A single arginine stood among the largely hydrophobic helices of this site on a DoxX family protein, the target of a 65-residue minibinder. No binding was measured: every structure and outcome here came from prediction.

Target: MNFQKNGLSTVLSAMGVLHFVKAKTFESIVPPQLPGPARFYNFASGLWEIATGALLRRRATRGFGGASAFALFAAVWPANMYHAWIERKAGWPKKLYHIIRQPLQVLLMMYAWNIAKHEA

Starting binder: DDADDAGRFFFRVIGLALRDDDGLPDEDQAMLIQGAAQFAMAVFFLEQQRQERRERRRERREDRQ

Predicted structure:
Amino acid sequence: MNFQKNGLSTVLSAMGVLHFVKAKTFESIVPPQLPGPARFYNFASGLWEIATGALLRRRATRGFGGASAFALFAAVWPANMYHAWIERKAGWPKKLYHIIRQPLQVLLMMYAWNIAKHEA
Amino acid sequence: DDADDAGRFFFRVIGLALRDDDGLPDEDQAMLIQGAAQFAMAVFFLEQQRQERRERRRERREDRQ
């Protein structure tokens, strides 16, 4: 019941924690082209999400949290596009998922930027 | 409201994933969780924009009176 004010922080913090609790799940989607173990990228992105969620919680740091979220969404967008490419011949539900996901990423970056501008 | 519904949906997806009851391979589960998160956060933003538009329209009506 707290999603109207702190929704972005709550979801990012939850996603960050999930990277540690469901490590194998999130390691499975790290692009194999990246140098080093998938575990590193999973835990690093999880820590980034938790830190961003924490920054968004406090009014003193919410603007910086918005900038951090913007950078995070921009950093993961190439991985999202990679997955859309490798699943481009998948069945209808996965195609639709990937098509819808791209505009959602734009909306998320707009949301994060809005916070960064208005809370800085 | 839509923001509360989307947030509850996201946490329901998490609940299913933590029980390991969804029967999905790891890749599909990860993408489902990420998609639910993206959807919820997008709804939060859109609901905020709707509320800002309602407030702006109300202000214009008051200014015209």

That arginine, target R101, hydrogen-bonded to Q34 and Q38 on the binder's second helix. Further along, binder M41, F44 and F45 covered a hydrophobic patch, while the first helix laid F10 and F11 against target A14 and its neighbours. Mutations always refer to the binder, and each design was made from the best so far, the parent sequence.

## Design 1: D4N/D28Y

The outcome of D4N/D28Y was no real change in predicted binding. Binder N4 gained a hydrogen bond to the target's F3 backbone. Y28 escaped the like charge of target E87 but traded a salt bridge with K94 for packing, so gains and losses may have cancelled.

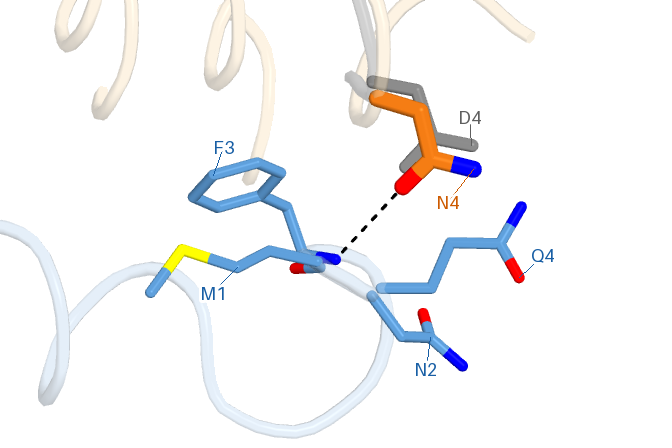
D4N near target M1, N2, F3 and Q4, with the old side chain gray, the new one orange and target residues blue. Dashes in these pictures mark polar contacts in a single prediction; a bond that most other predictions lack is treated as absent in the text.

## Design 2: I14L/L46I

Set against the parent sequence, I14L/L46I was indistinguishable in modelled binding. Leucine at 14 packed on target L18 as isoleucine had, and neither isomer at 46 made steady contact.

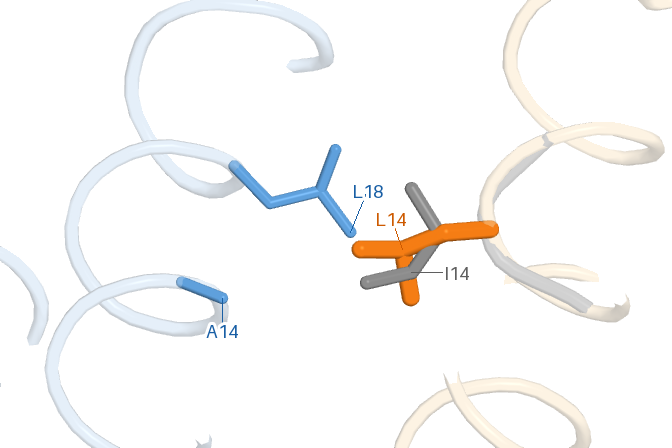
I14L beside target A14 and L18.

## Design 3: F10W/F44D

F10W/F44D amounted to a large downgrade in predicted binding. Binder W10 kept target V11 and A14 but lost M15. D44 hydrogen-bonded to target Y111 but abandoned F3, G7 and V11. A carboxylate on that greasy surface was probably costly, though W10 may have contributed.

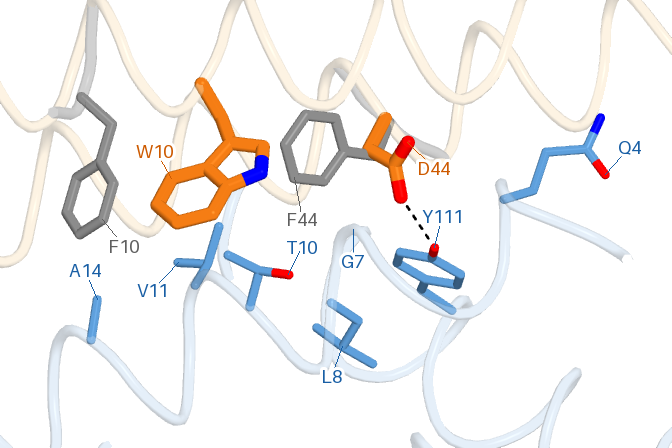
F44D and F10W with target G7, V11, A14 and Y111.

## Design 4: R8G/E27D

Versus the parent sequence, R8G/E27D was predicted to bind about equally well. Position 8 only grazed target F3 either way. Binder D27 kept the backbone hydrogen bond to target S28 but lost its packing there and lay near the like-charged E87. The starting design remained the parent sequence.

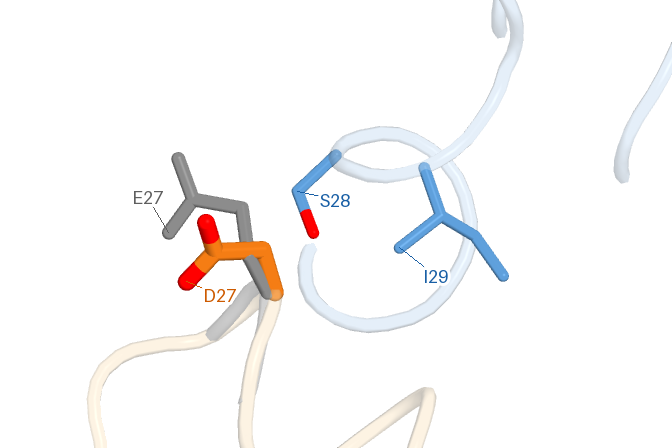
E27D beside target S28 and I29.

## Design 5: Q38E/Q51R

Q38E/Q51R raised the binder's predicted potency and was carried forward. Binder E38 exchanged hydrogen bonds with target R101 and Q105 for a salt bridge to R101, still packing on L108. R51, on the same helix, newly reached target Q4. Charge pairing was a plausible cause, but neither mutation was tried alone.

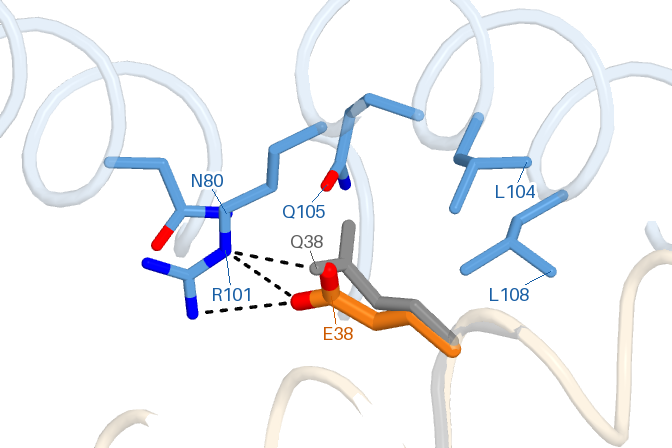
Q38E among target R101, L104, Q105 and L108.

## Design 6: D26E/Q34E

The outcome of D26E/Q34E was essentially unchanged computed binding, and the pair was dropped. Binder E26 added a hydrogen bond to target T25, and E34 turned its hydrogen bond with R101 into a salt bridge. With binder E38 already paired there, another acid perhaps had little to add.

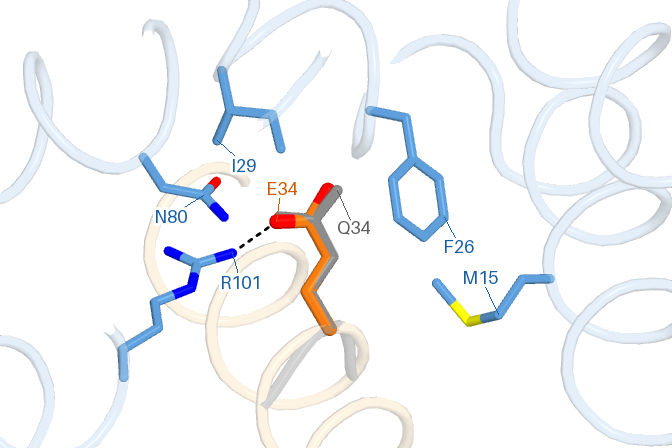
Q34E near target F26, I29 and R101.

## Design 7: E27Y

Compared with the parent sequence, E27Y proved superior in predicted binding and replaced it. The glutamate, early in the second helix, had sat near target E87. Tyrosine removed that like-charge pairing, hydrogen-bonded to E87 and spread its packing to S28, H83 and E87. This corner apparently suited a neutral ring with a hydrogen-bond donor.

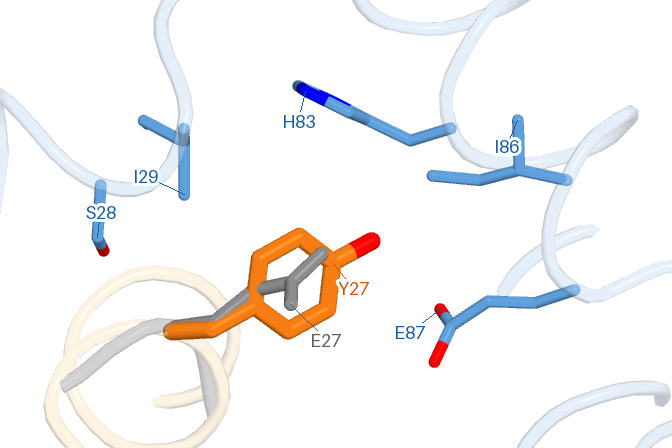
E27Y with target S28, I29, H83 and E87.

## Design 8: D1S/Y27W

D1S/Y27W counted as an upgrade in modelled binding and became the parent sequence. Binder S1 kept the N-terminal hydrogen bond to target Q4. W27 still hydrogen-bonded to target E87 and reached I86, while giving up packing on S28. The broader ring may have helped, though the serine could share the credit.

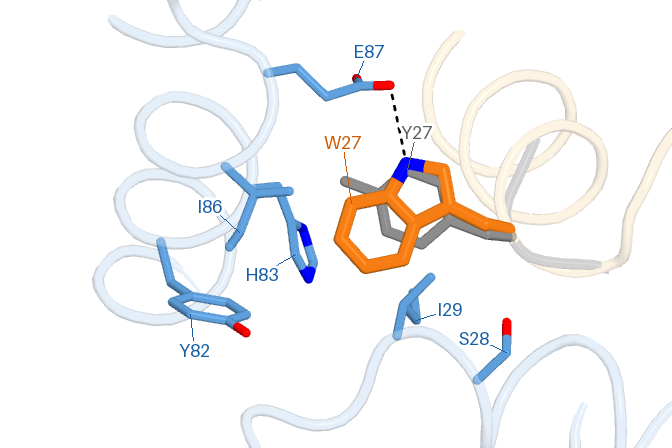
Y27W against target I29, H83, I86 and E87.

## Design 9: D4Y/A37V

Versus the parent sequence, D4Y/A37V was predicted to bind far worse. Binder Y4 lost the hydrogen bond to the target's F3 backbone. V37 added target V11 to alanine's M15 contact, but binder F10 came off M15 and F11 off A14, suggesting that the branched side chain crowded the first helix.

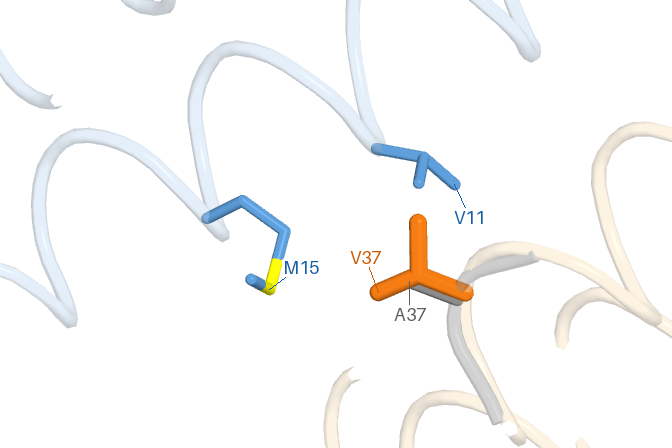
A37V facing target V11 and M15.

## Design 10: Q29N/F44M

Q29N/F44M left the binder far less potent in the model. Binder Q29 had hydrogen-bonded to target K22 and T25; the shorter asparagine merely brushed T25. M44 stayed on target F3, G7 and V11 but lost the ring's contacts with L8 and Y111. Either loss could have mattered.

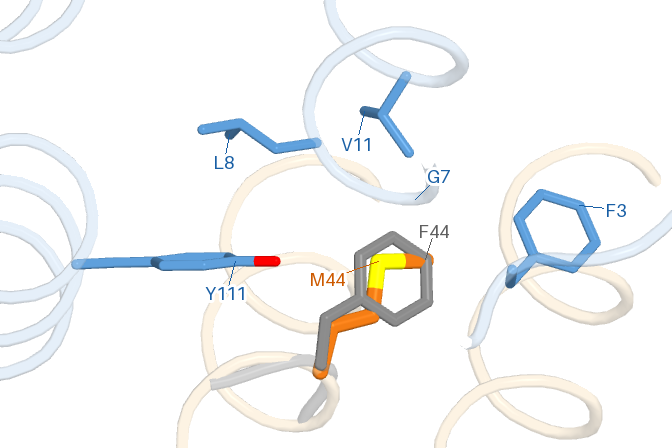
F44M amid target F3, G7, L8, V11 and Y111.

## Design 11: S1L

The outcome of S1L was a large loss of predicted binding. Serine, like aspartate before it, had hydrogen-bonded to target Q4, whereas leucine found no steady partner, and binder F44 slipped off target L8. A polar anchor seemed useful, although these contacts hardly explained so large a drop.

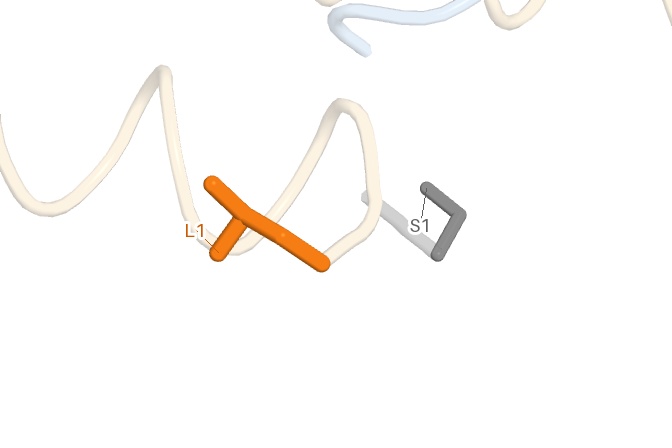
S1L, with the old binder laid onto the new pose and no target residue close enough to draw.

## Design 12: F10V/A17W

Set against the parent sequence, F10V/A17W was inferior in computed binding. Binder V10 gave up most of phenylalanine's coverage of target V11, A14 and M15. W17 packed on target L18, K22, T25 and F26, but binder Q29 lost its bonds to K22 and T25, possibly displaced by the indole.

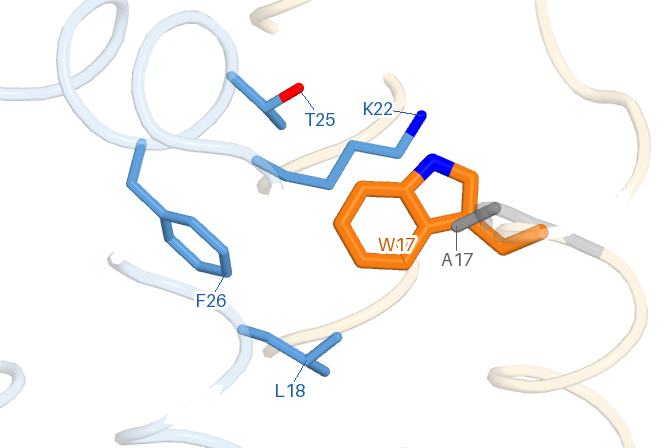
A17W against target L18, K22, T25 and F26.

## Design 13: F44Q/L46N

F44Q/L46N was a downgrade in predicted binding. Binder Q44 hydrogen-bonded to the target's F3 backbone but left L8 and V11. L46 had by then settled on target L107, a contact asparagine lost. Polar amides seemed poor substitutes for hydrophobic packing here.

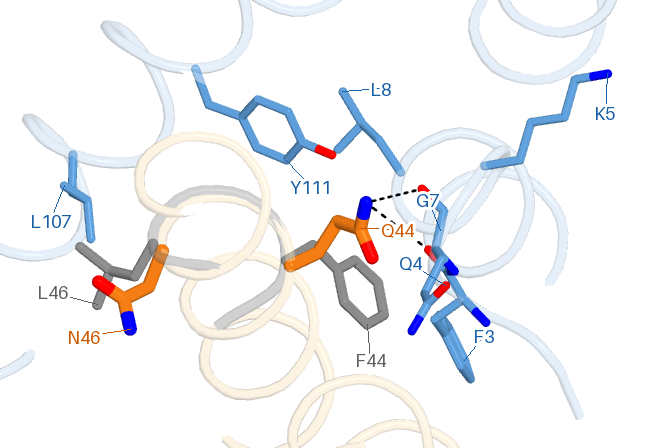
F44Q and L46N with target F3, G7, L8, L107 and Y111.

## Design 14: A30V/Q48L

Versus the parent sequence, A30V/Q48L was expected to bind far worse. Binder L48 could not keep glutamine's hydrogen bond to target N114. V30 held target F26 and I29 but lost T25, and nearby binder W27 lost its hydrogen bonds, hinting that valine was too bulky for alanine's niche.

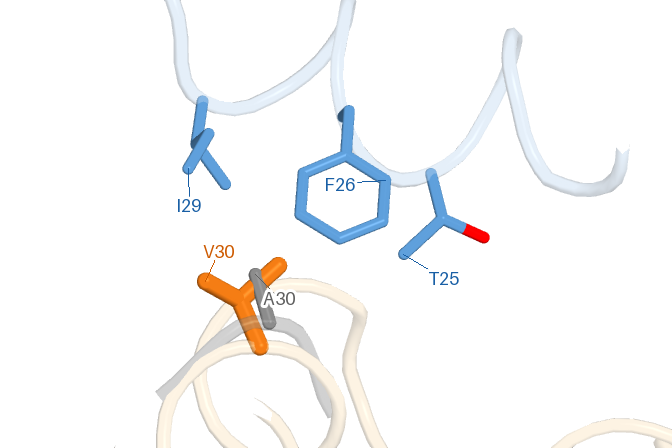
A30V beside target T25, F26 and I29.

## Design 15: W27E/Q29D

W27E/Q29D lowered the binder's predicted potency. Glutamate at 27 surrendered the packing on target H83, I86 and E87 and restored the like charge, consistent with design 7. Binder D29 formed a salt bridge with target K22 but let go of T25.

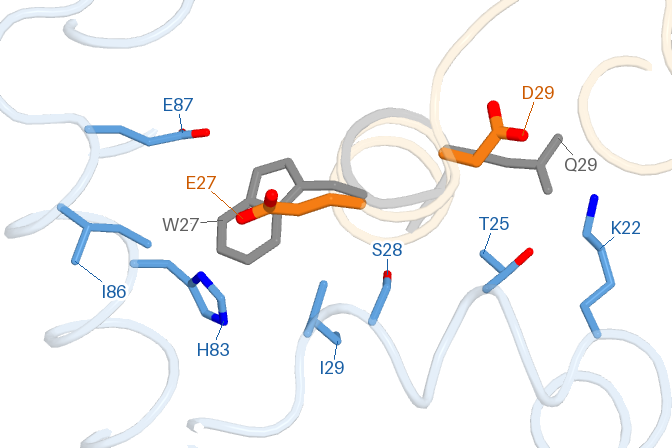
W27E and Q29D with target K22, T25, H83, I86 and E87.

## Design 16: Q29N/G35L

The outcome of Q29N/G35L was a steep fall in modelled binding. Binder L35 packed on target Y97, which glycine had scarcely reached, but N29 again lost target K22 and T25. As in design 10, binder A17 and D26 lost their hydrogen bonds too, suggesting that Q29 steadied this region.

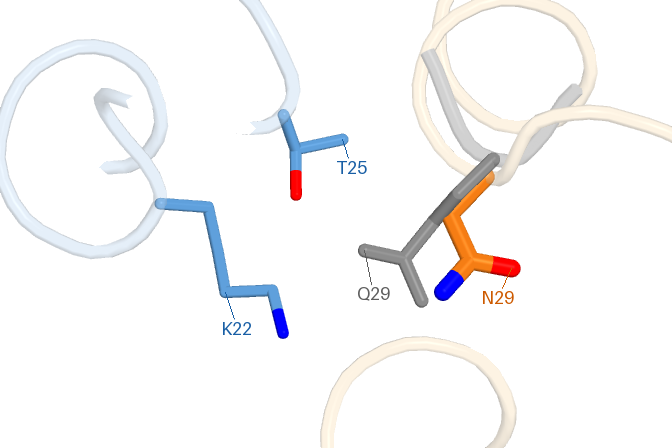
Q29N near target K22 and T25.

## Design 17: Q29N/F45I

Compared with the parent sequence, Q29N/F45I came out inferior in predicted binding. Binder N29 once more fell short of its partners. I45 swapped target M110 for L108, while binder F44 lost target L8 and Y111. With Q29N present, the effect of F45I remained uncertain.

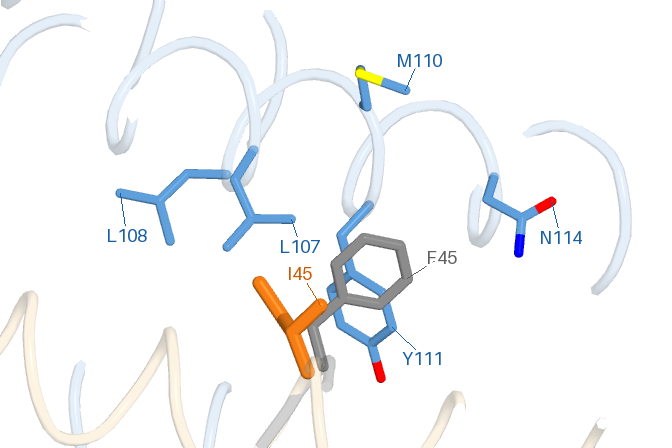
F45I among target L107, L108, M110 and Y111.

## Design 18: G35P/E47F

G35P/E47F amounted to a large downgrade in computed binding. Binder F47 replaced a hydrogen bond to target Q4 with packing. P35 touched target Y97, but a mid-helix proline lacks the backbone NH and may have distorted the helix; binder Q29 and A30 both lost packing on target T25.

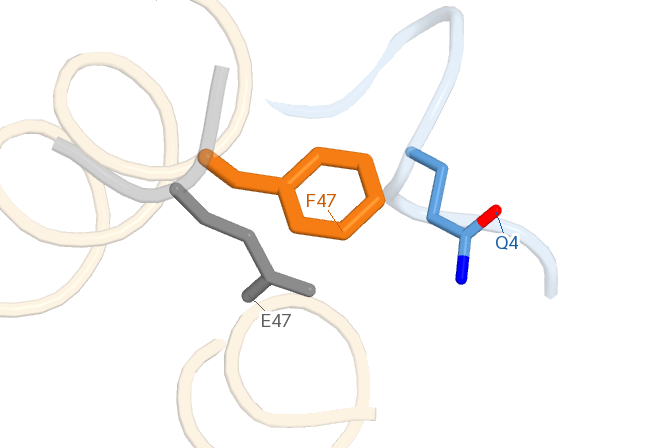
E47F beside target Q4.

## The final sequence

Design 8 was the best overall, carrying D1S/E27W/Q38E/Q51R relative to the start. Its predicted binding was far better, and its interface was modelled with confidence.

Final binder: SDADDAGRFFFRVIGLALRDDDGLPDWDQAMLIQGAAEFAMAVFFLEQQRRERRERRRERREDRQ

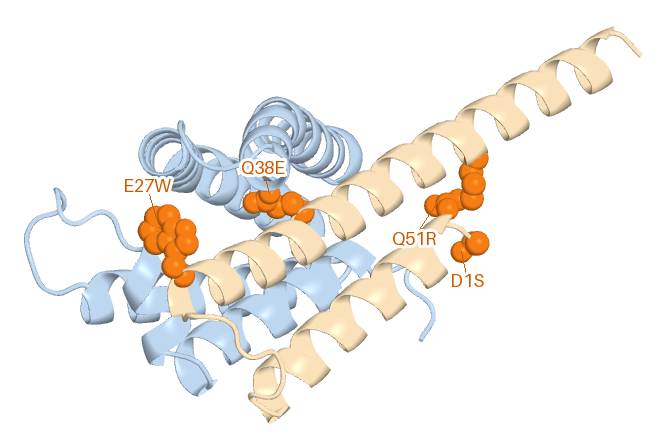
The final complex, with the target pale blue, the binder pale orange and side chains differing from the start as orange spheres.

The predictions favored a hydrophobic core of binder F10, F11, M41, F44 and F45 over the target surface around V11, M15, L108 and Y111. Every replacement of F44 fared worse, although each came with another mutation. At binder 27 they favored a large aromatic able to hydrogen-bond to target E87, and at 38 probably an acid facing R101.

Around the edges, the model preferred polar side chains of the right reach: binder S1 and E47 for target Q4, Q29 for K22 and T25, and Q48 for N114. It disfavored leucine at 1 and an acid at 27. On the evidence of paired mutations, it also argued against shortening Q29, making 44 polar, or replacing the small A17, A30, G35 and A37 with bulkier residues.